# Substitutions at the interface of a minibinder with phosphoglycolate phosphatase

## The target and its site

The target was phosphoglycolate phosphatase from Hyphomicrobiales, an enzyme that removes phosphate from 2-phosphoglycolate. Its site combined hydrophobic helical surfaces with arginine-bearing loops, and the binder was a 66-residue miniprotein. All structures and outcomes here were computed, and none was tested experimentally.

Target sequence: MPSTLVIFDLDGTLVDTAPDLIESLNHAIEAAELPPFSLEQVNILVGRGVRVMIERAFAFHQKPLDPEMFELCFNRFTEHYIANMPGQSKPYPGIEAALDRLEAAGFDLAVCTNKRDELTDRLLSGLALKNRFRTIIGGDFPNRKPDPRHILATIEKAGATKENSVMIGDSSNDIGAAKSAGVATIAVSFGYTDKPVREYGPDRIIDHYDELTVDLINRLIG

Starting binder sequence: MKKTKSEILVLAFEKIKEYLKREGKAPFASKDARFKLFVYTENTLYELLAANGIDDEDERNRPYYF

The two are predicted to dock like this:
């Protein structure tokens, strides 16, 4: 019988990566003499990739962004982010204890993220979390979230079924993909969303990983 | 079937109206607040487009993803 599968998004769900993303953005936009952004602005910058983050930084300051400047900022971002990984990125409170509980119950764990495969590997390895997950499908997958195929591929690779799987995420990409795939959803309230997560219609919402229990998951899928 | 671009725009407009109904005048009170409205609008449109398989920005952004 296939084990229960618990699938996590990475950025904004497993790991708080915003401090490093904002710092690398600020390093990048120094080339354009733009003022730095604060961590409090994470929700208008983070969540749709580095291209959008840079575009929003320039749009916020009403500065034109030509392709040459974009490539310069992207390269500066990339070099800074990679050179400093895992940097200030930290697992969210309670996640390690939650993973322990799920493992003790015989559940399998997976990651389904839009973050590029190499960076996903570096981040999870740098935080000593990679080996906790049987299956990791990153952003090199051609049909990324919110496409349900990203979650379905993760389930298939893990040898699970969508009926015995739960997607945990912080955004419309996560909740939307899972609902389209017919997979149960738990949203975290502490991630990088521009609107309250209840607006995406998750099956459950948690405010801290201490709330992620075997009983919660069993009631959701059982 | 998948929605057309016009149907998606109607849905996006309705979501923006709901946002403004909830937030009142606050989105227009400062530069930061107006930009948050812009971001909310952009994300709403991208979410609806992606859900309907139309013009996914992710295809163009793949080399720049993190």
């Amino acid at each position: 019988m296939p084990s229960t599968l618990v699938i996590f998004d990475l950025d904004g769900t497993l790991v708080d990566t915003a401090p490093d993303l904002i710092e690398s953005l600020n390093h990048a936009i120094e080339a354009a003499e733009l003022p730095p952004f604060s961590l409090e602005q994470v929700n208008i910058l983070v969540g749709r990739g580095v291209r959008v983050m840079i575009e929003r930084a320039f749009a916020f300051h009403q500065k034109p962004l030509d392709p040459e400047m974009f490539e310069l900022c992207f390269n500066r971002f990339t070099e800074h982010y990679i050179a400093n990984m895992p940097g200030q990125s930290k697992p969210y409170p309670g996640i390690e204890a939650a993973l322990d509980r799920l493992e003790a119950a015989g559940f399998d764990l997976a990651v389904c993220t839009n973050k590029r495969d190499e960076l996903t590997d570096r981040l999870l390895s740098g935080l000593a979390l990679k080996n906790r997950f049987r299956t990791i499908i990153g952003g090199d997958f051609p049909n990324r979230k919110p496409d349900p195929r990203h979650i379905l591929a993760t389930i298939e690779k893990a040898g699970a079924t969508k009926e015995n799987s739960v997607m945990i995420g912080d955004s419309s990409n996560d909740i939307g993909a899972a609902k389209s795939a017919g997979v149960a959803t738990i949203a975290v309230s502490f991630g990088y969303t521009d609107k309250p997560v209840r607006e995406y219609g998750p099956d459950r919402i948690i405010d801290h990983y201490d709330e992620l229990t075997v009983d919660l998951i069993n009631r959701l899928i059982g | 079937m998948k929605k057309t671009k016009s149907e998606i725009l109607v849905l996006a407009f309705e979501k923006i109206k709901e946002y403004l109904k909830r937030e009142g005048k606050a989105p227009f009170a400062s530069k930061d607040a107006r930009f948050k409205l812009f971001v909310y609008t952009e994300n709403t449109l991208y979410e609806l487009l992606a859900a309907n398989g139309i013009d996914d920005e992710d295809e163009r952004n793949r080399p720049y993803y993190f």

In the starting model, the binder's third helix ran from target Ile44 and Phe60 past Arg56 to Asp194 and Lys195. Its fourth helix and tail lay near target Arg51 and Arg144, and its terminal Phe66 occupied a pocket formed by target Val50, Phe74, Phe77, Thr78, Tyr81 and Leu119. Each round made substitutions in the incumbent, the best design so far, and was judged against it.

## The tail and the third helix

In round 1, Val39Leu with Phe66Ile was predicted to diminish binding greatly. Binder Val39 had rested against target Ile44 and Arg56, while Phe66 had sat in the pocket. The variant could not be placed reliably, and the effects of the two substitutions could not be separated.

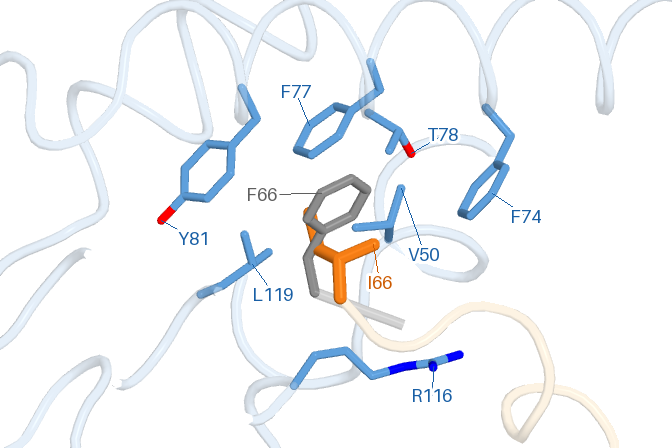
Phe66Ile among target Val50, Phe74, Phe77 and Tyr81, with the old side chain in gray, the new one in orange and target residues in blue. Here and below, any dashes link polar atoms that lie close in one sampled model; only those that persist from model to model count as bonds in the text.

Round 2 introduced Tyr65Asp, which was predicted to boost binding. The tyrosine had lain against target Arg48, Gly49 and Arg144, whereas the aspartate touched Arg116 and formed a salt bridge with Arg144. A carboxylate probably suited this positively charged patch better. Binder Asn43 and Tyr46 also gained hydrogen bonds to target Arg48 and Asn173, respectively, although binder Asp58 lost its backbone hydrogen bond to target Arg144. This variant became the incumbent.

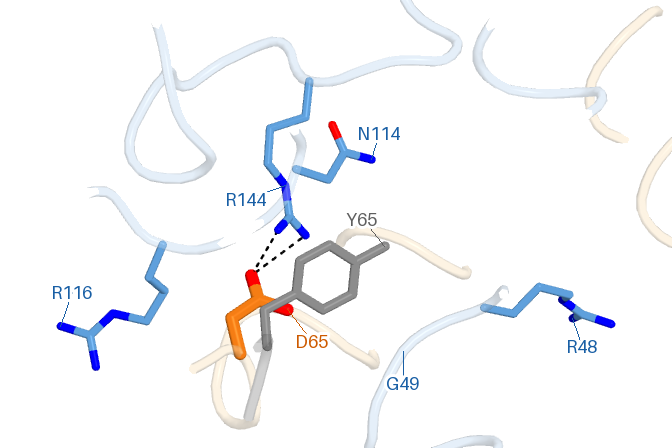
Tyr65Asp beside target Arg48, Arg116 and Arg144.

Tyr40Lys and Tyr64Val, paired in round 3, were predicted to diminish binding. Binder Tyr40 had leaned on target Lys195, and binder Tyr64 had contacted target Arg51, Phe70 and Phe74 while hydrogen bonding to Glu71. Both replacements only grazed the target, and the binder shifted. Loss of either broad aromatic surface could have contributed, and neither substitution was kept.

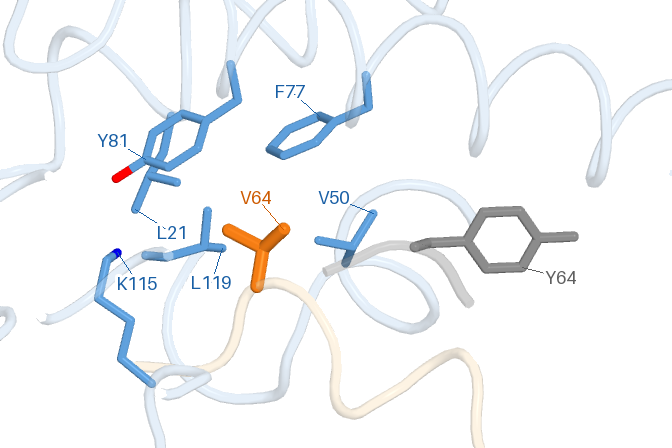
Tyr64Val near target Val50, Phe77 and Tyr81, with the old binder superimposed on the new pose.

## The polar center and the terminal pocket

Round 4 combined Asn43Asp, Glu57Asp and Asp65Tyr and was predicted to diminish binding. Binder Asn43 had hydrogen bonded to target Arg48, Arg56 and Asp194. Aspartate formed salt bridges with the arginines but brought its negative charge close to Asp194. The shorter binder Asp57 lost the salt bridge to target Arg48, and restoring Tyr65 removed the one to target Arg144. Any of these changes might have been costly.

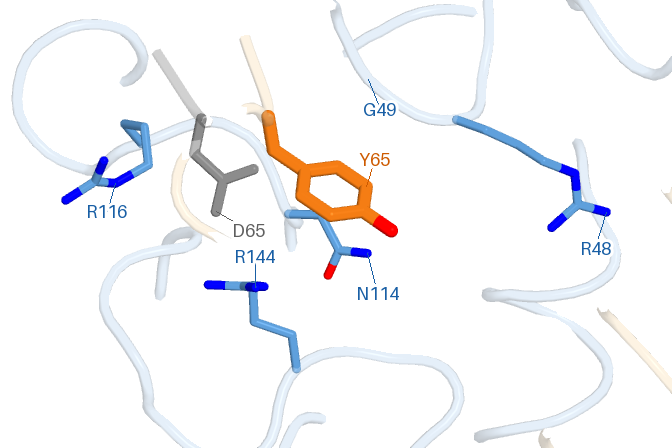
Asp65Tyr beside target Arg48, Gly49, Asn114 and Arg144.

For round 5, the set of Phe35Met, Asn43Asp and Asp58Gln was predicted to diminish binding. Methionine kept the phenylalanine's contacts with target Ile44, Arg56 and Phe60, though not Ala59. At binder position 58, a salt bridge to target Arg144 gave way to backbone-mediated hydrogen bonds with Arg144 and Lys145. Binder Asp43 again sat near target Asp194, but the round did not isolate its effect.

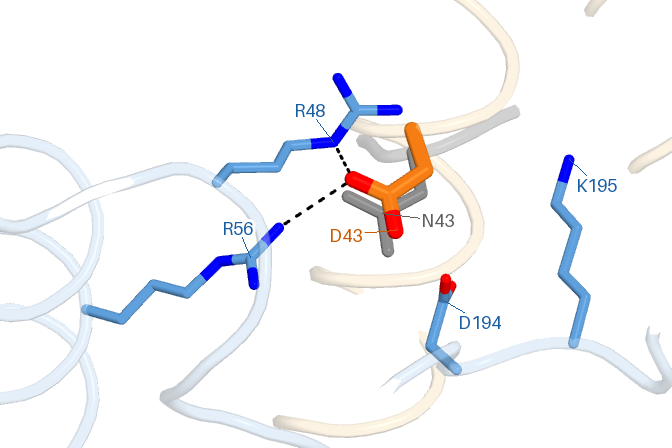
Asn43Asp among target Arg48, Arg56, Asp194 and Lys195.

Asn43Asp and Thr44Ser together, in round 6, were predicted to diminish binding sharply. Binder Thr44 had hydrogen bonded to target Lys195, next to the network around binder Asn43. Serine retains a hydroxyl but lacks threonine's methyl group. No dependable model of the complex emerged to show whether the bond survived.

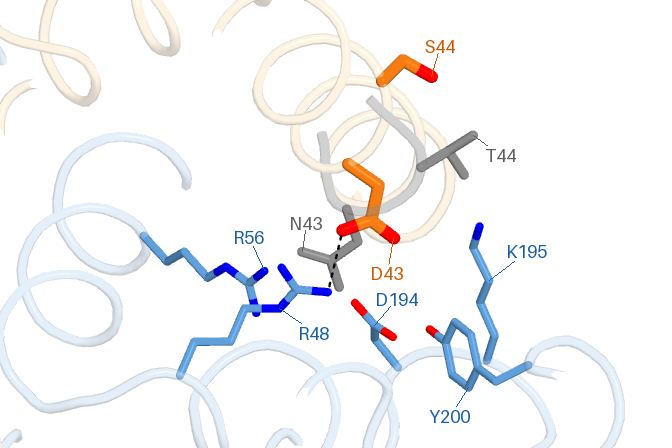
Asn43Asp and Thr44Ser near target Arg48, Arg56, Asp194 and Lys195.

Round 7 tested Phe66Val alone, which was predicted to leave binding essentially unchanged. Phenylalanine had contacted target Val50, Phe77, Thr78, Tyr81 and Leu119, while valine merely brushed Phe74. The contacts did not explain why this loss cost so little. The incumbent retained Phe66.

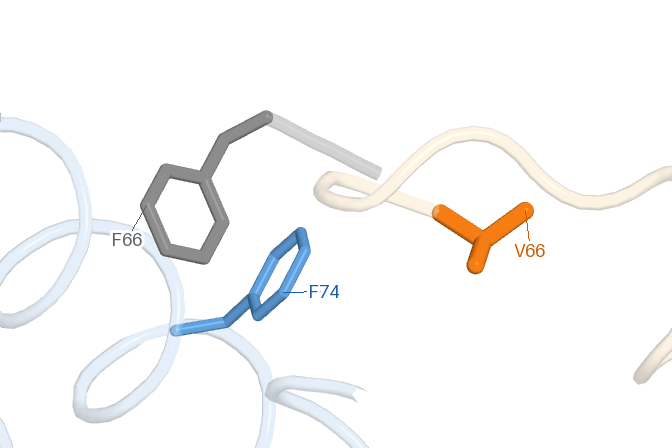
Phe66Val near target Phe74, with the old binder overlaid on the new pose.

On its own, in round 8, Asn43Asp was predicted to diminish binding. Salt bridges formed with target Arg48 and Arg56, but the hydrogen bond to target Asp194 disappeared, as did binder Val39's contact with that residue. An amide can both donate and accept hydrogen bonds, whereas a carboxylate only accepts them. Asparagine therefore seemed the better match for a position between basic and acidic groups.

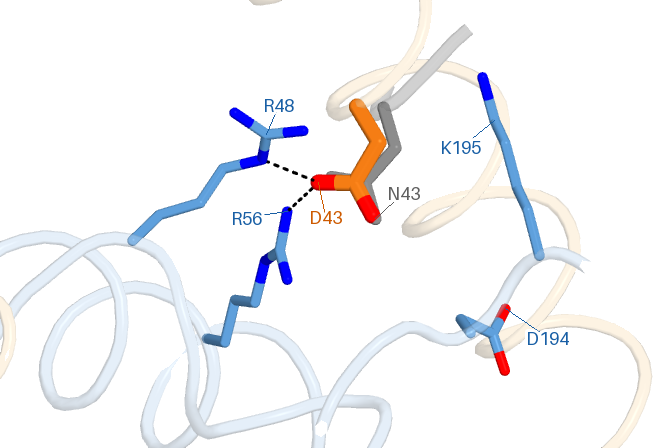
Asn43Asp with target Arg48, Arg56 and Asp194.

The round 9 combination of Ile16Thr, Asn43Asp and Asp65Tyr was predicted to diminish binding severely. The model gave no trustworthy placement. The variant joined two changes disfavored individually, since it repeated round 8 and reversed round 2. Binder Ile16 had made no stable target contact, so any contribution from its replacement was presumably indirect.

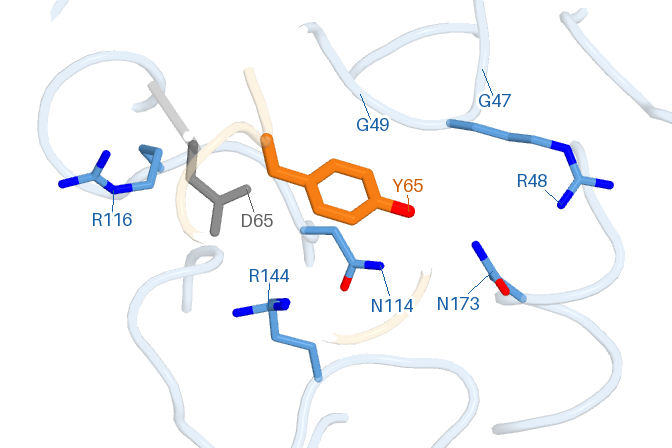
Asp65Tyr near target Arg48, Asn114, Arg116 and Arg144.

Tyr46Asp, the only substitution in round 10, was predicted to diminish binding. The tyrosine had rested on target Arg48 and hydrogen bonded to Asn173, but the aspartate made no lasting contact. Although its charge complemented the arginine, it probably lacked the reach to engage it. The design from round 2 remained the incumbent.

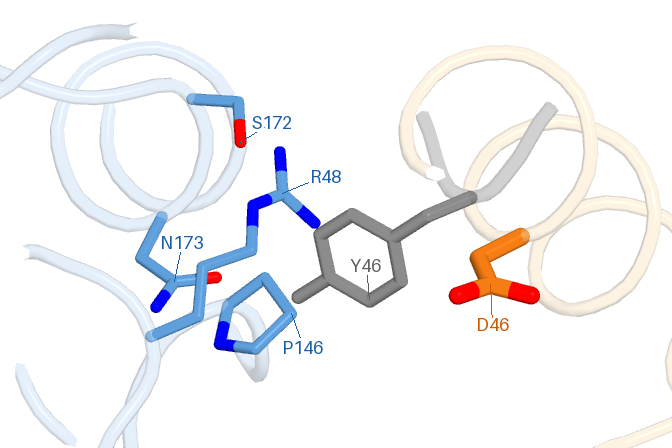
Tyr46Asp near target Arg48, Pro146, Ser172 and Asn173.

## The hydrophobic surfaces and their borders

In round 11, Val39Leu alone was predicted to diminish binding greatly. Valine had fitted against target Ile44, Arg56 and Asp194, and the leucine variant had no reliable position on the target. The space may have been too tight for a longer side chain. This substitution could have been enough to explain round 1.

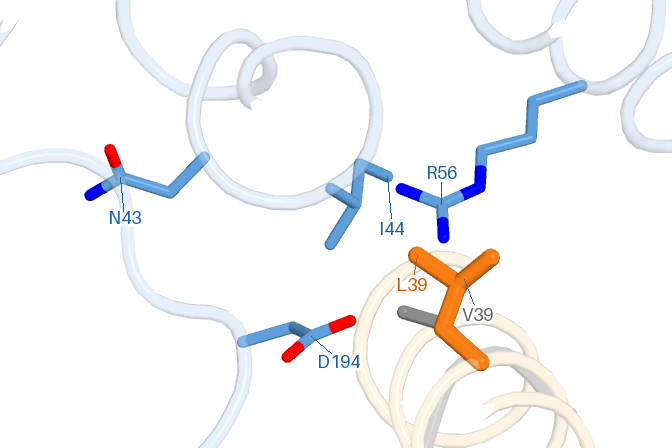
Val39Leu against target Ile44, Arg56 and Asp194.

Round 12 paired Arg60Leu with Phe66Tyr and was predicted to diminish binding. Leucine removed a positive charge near target Arg51 but scarcely touched that residue. Tyrosine lost the phenylalanine's pocket packing and made only glancing contact with target Asp11, Leu21 and Val50. The binder shifted, and its Asp58 lost the salt bridge to target Arg144. The added hydroxyl may have suited the pocket poorly, although Arg60Leu could also have been responsible.

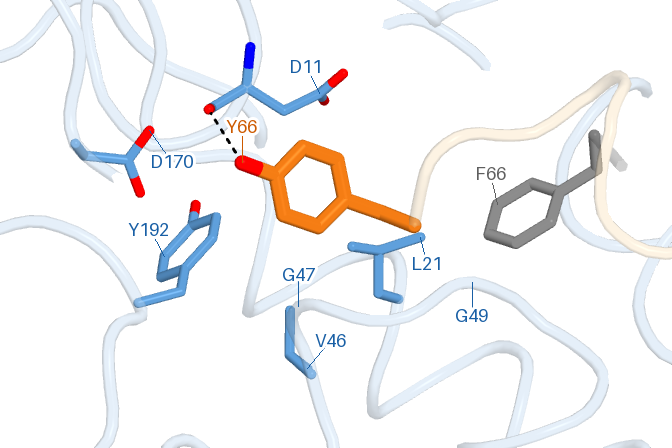
Phe66Tyr near target Asp11, Leu21 and Asp170, with the old binder superimposed on the new pose.

Asp32Leu and Phe66Ile, made together in round 13, were predicted to boost binding. Isoleucine contacted the whole pocket, including target Phe74, and its backbone hydrogen bonded to that of target Arg116. Leucine removed a charge beside target Phe60, although it touched that surface only lightly. Binder Ala50 also gained contact with target Pro146. Either substitution might have supplied the benefit, and both passed into the new incumbent.

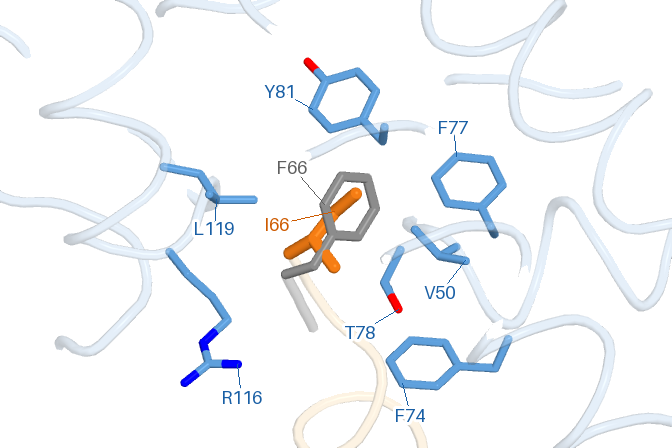
Phe66Ile among target Val50, Phe74, Phe77, Tyr81 and Arg116.

Round 14 introduced Phe35Ile, which was predicted to diminish binding sharply. Phenylalanine had spanned target Ile44, Arg56, Ala59 and Phe60, and the variant yielded no convincing complex. Isoleucine is also hydrophobic, but it is shorter and branches close to the backbone, so it may have been unable to cover this patch.

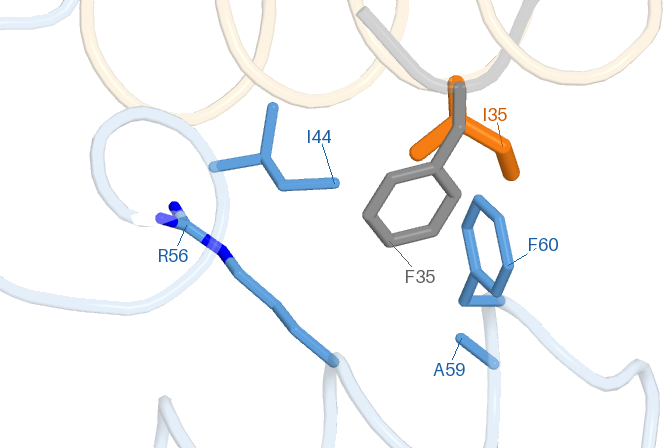
Phe35Ile facing target Ile44, Arg56, Ala59 and Phe60.

With Phe13Ala and Ile66Val, round 15 was predicted to leave binding about the same. Neither residue at binder position 13 made steady contact with the target. Valine kept the backbone hydrogen bond to target Arg116 and the packing against Val50, Phe77 and Leu119, but lost Phe74, Thr78 and Tyr81. Partial filling of the pocket apparently sufficed in this variant, which was not carried forward.

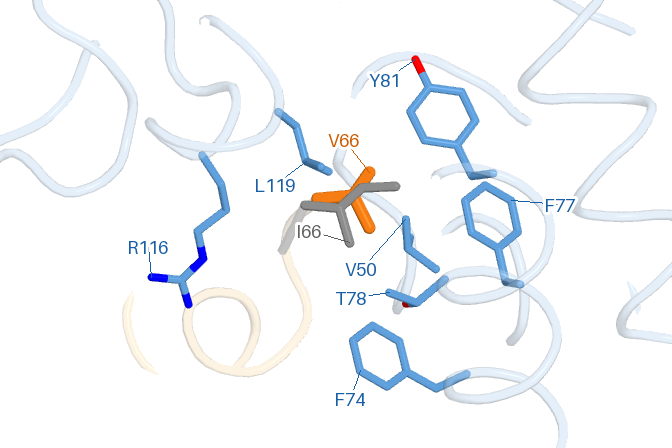
Ile66Val among target Val50, Phe77, Arg116 and Leu119.

In round 16, Leu11Glu, Phe35Met and Glu47Asp were together predicted to boost binding. Methionine, long and flexible, preserved the contacts with target Ile44, Arg56, Ala59 and Phe60. Binder Glu47 had formed a salt bridge with target Lys195 and a hydrogen bond with Tyr200, but lay near the like charge of Asp194. The shorter aspartate instead paired with target Arg48 and hydrogen bonded to Ser172, possibly relieving repulsion. Binder position 11 made no stable target contact before or after.

No single substitution could be credited, and all three entered the incumbent. Binder Tyr46 lost its contacts with target Arg48 and Asn173, suggesting that these were dispensable in this setting.

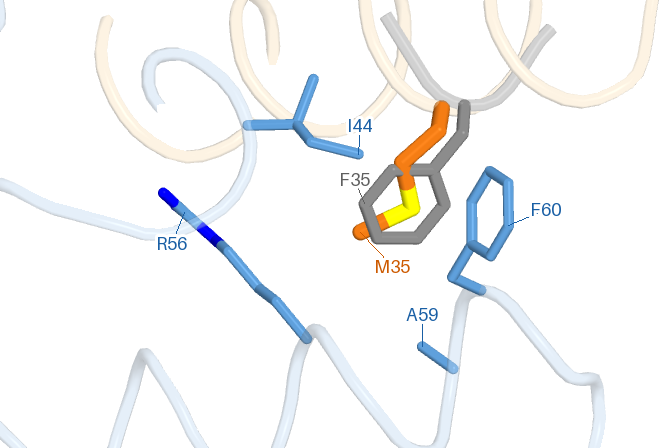
Phe35Met facing target Ile44, Arg56, Ala59 and Phe60.

Lys31Met, Thr44Glu and Ile66Thr, combined in round 17, were predicted to diminish binding severely. In the incumbent, these positions had respectively touched target Phe60, hydrogen bonded to target Lys195 and filled the pocket. The variant's placement was too uncertain to assign contacts. A polar group in the pocket or an added acid near target Asp194 could have been unfavorable, but no substitution was isolated.

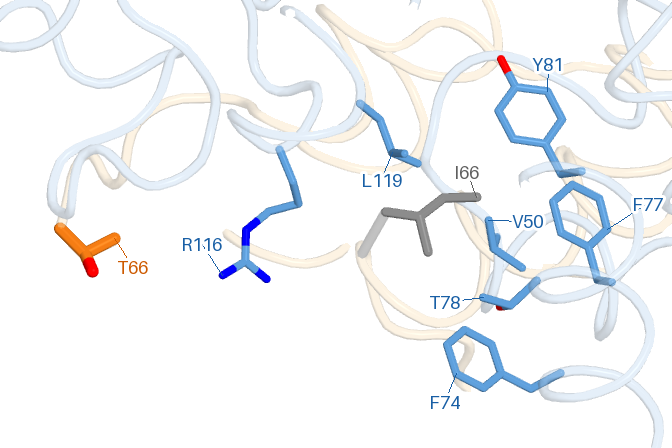
Ile66Thr among target Val50, Phe74, Phe77 and Tyr81, with the variant overlaid on the earlier design's pose.

Round 18 tested Ile66Val alone, and it was predicted to diminish binding greatly. Valine still contacted target Val50, Phe74, Phe77 and Thr78, but lost Tyr81, Leu119 and the backbone hydrogen bond to Arg116. Binder Leu32 also lost contact with target Phe60. Because valine had been tolerated in rounds 7 and 15, its smaller size alone did not explain the result, and its effect probably depended on the rest of the binder.

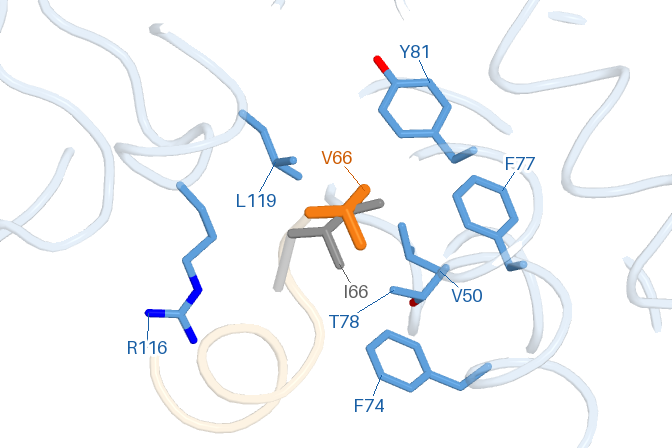
Ile66Val among target Val50, Phe74, Tyr81, Arg116 and Leu119.

## The interface as a whole

The best design came from round 16 and was predicted to bind far better than the starting design. It carried Leu11Glu, Asp32Leu, Phe35Met, Glu47Asp, Tyr65Asp and Phe66Ile, and its interface was modelled with confidence.

Final binder sequence: MKKTKSEILVEAFEKIKEYLKREGKAPFASKLARMKLFVYTENTLYDLLAANGIDDEDERNRPYDI

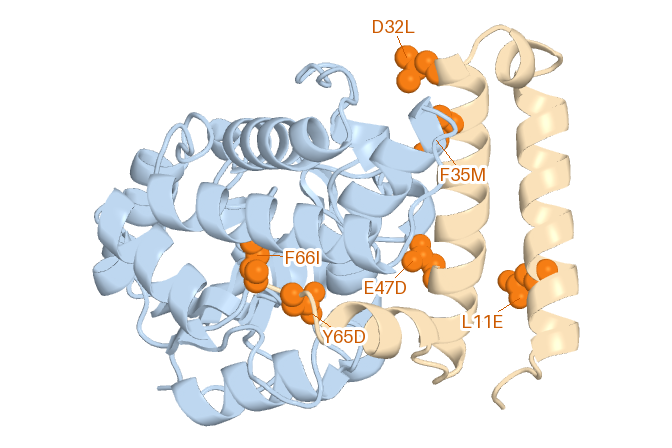
The final complex, with the target in pale blue, the binder in pale orange and side chains that differ from the start as orange spheres.

The predictions favored a binder with hydrophobic contacts at both ends of the interface and well-matched polar groups between them. Against target Ile44 and Phe60, they favored a compact valine at binder position 39 and methionine or phenylalanine at 35, accompanied in the best design by Leu32. In the polar center, they favored a neutral amide at binder position 43, linking target Arg48, Arg56 and Asp194. Binder Thr44 and Asp47 extended this network, though neither was tested alone.

In the binder's tail, the clearest preference was for aspartate at 65, opposite target Arg144. The best design flanked it with an aromatic Tyr64 and a pocket-filling Ile66. The predictions argued against leucine at binder position 39, isoleucine at 35, and aspartate at 43 or 46 despite the nearby arginines. At position 66, valine was unreliable, and tyrosine and threonine appeared only in combinations predicted to diminish binding.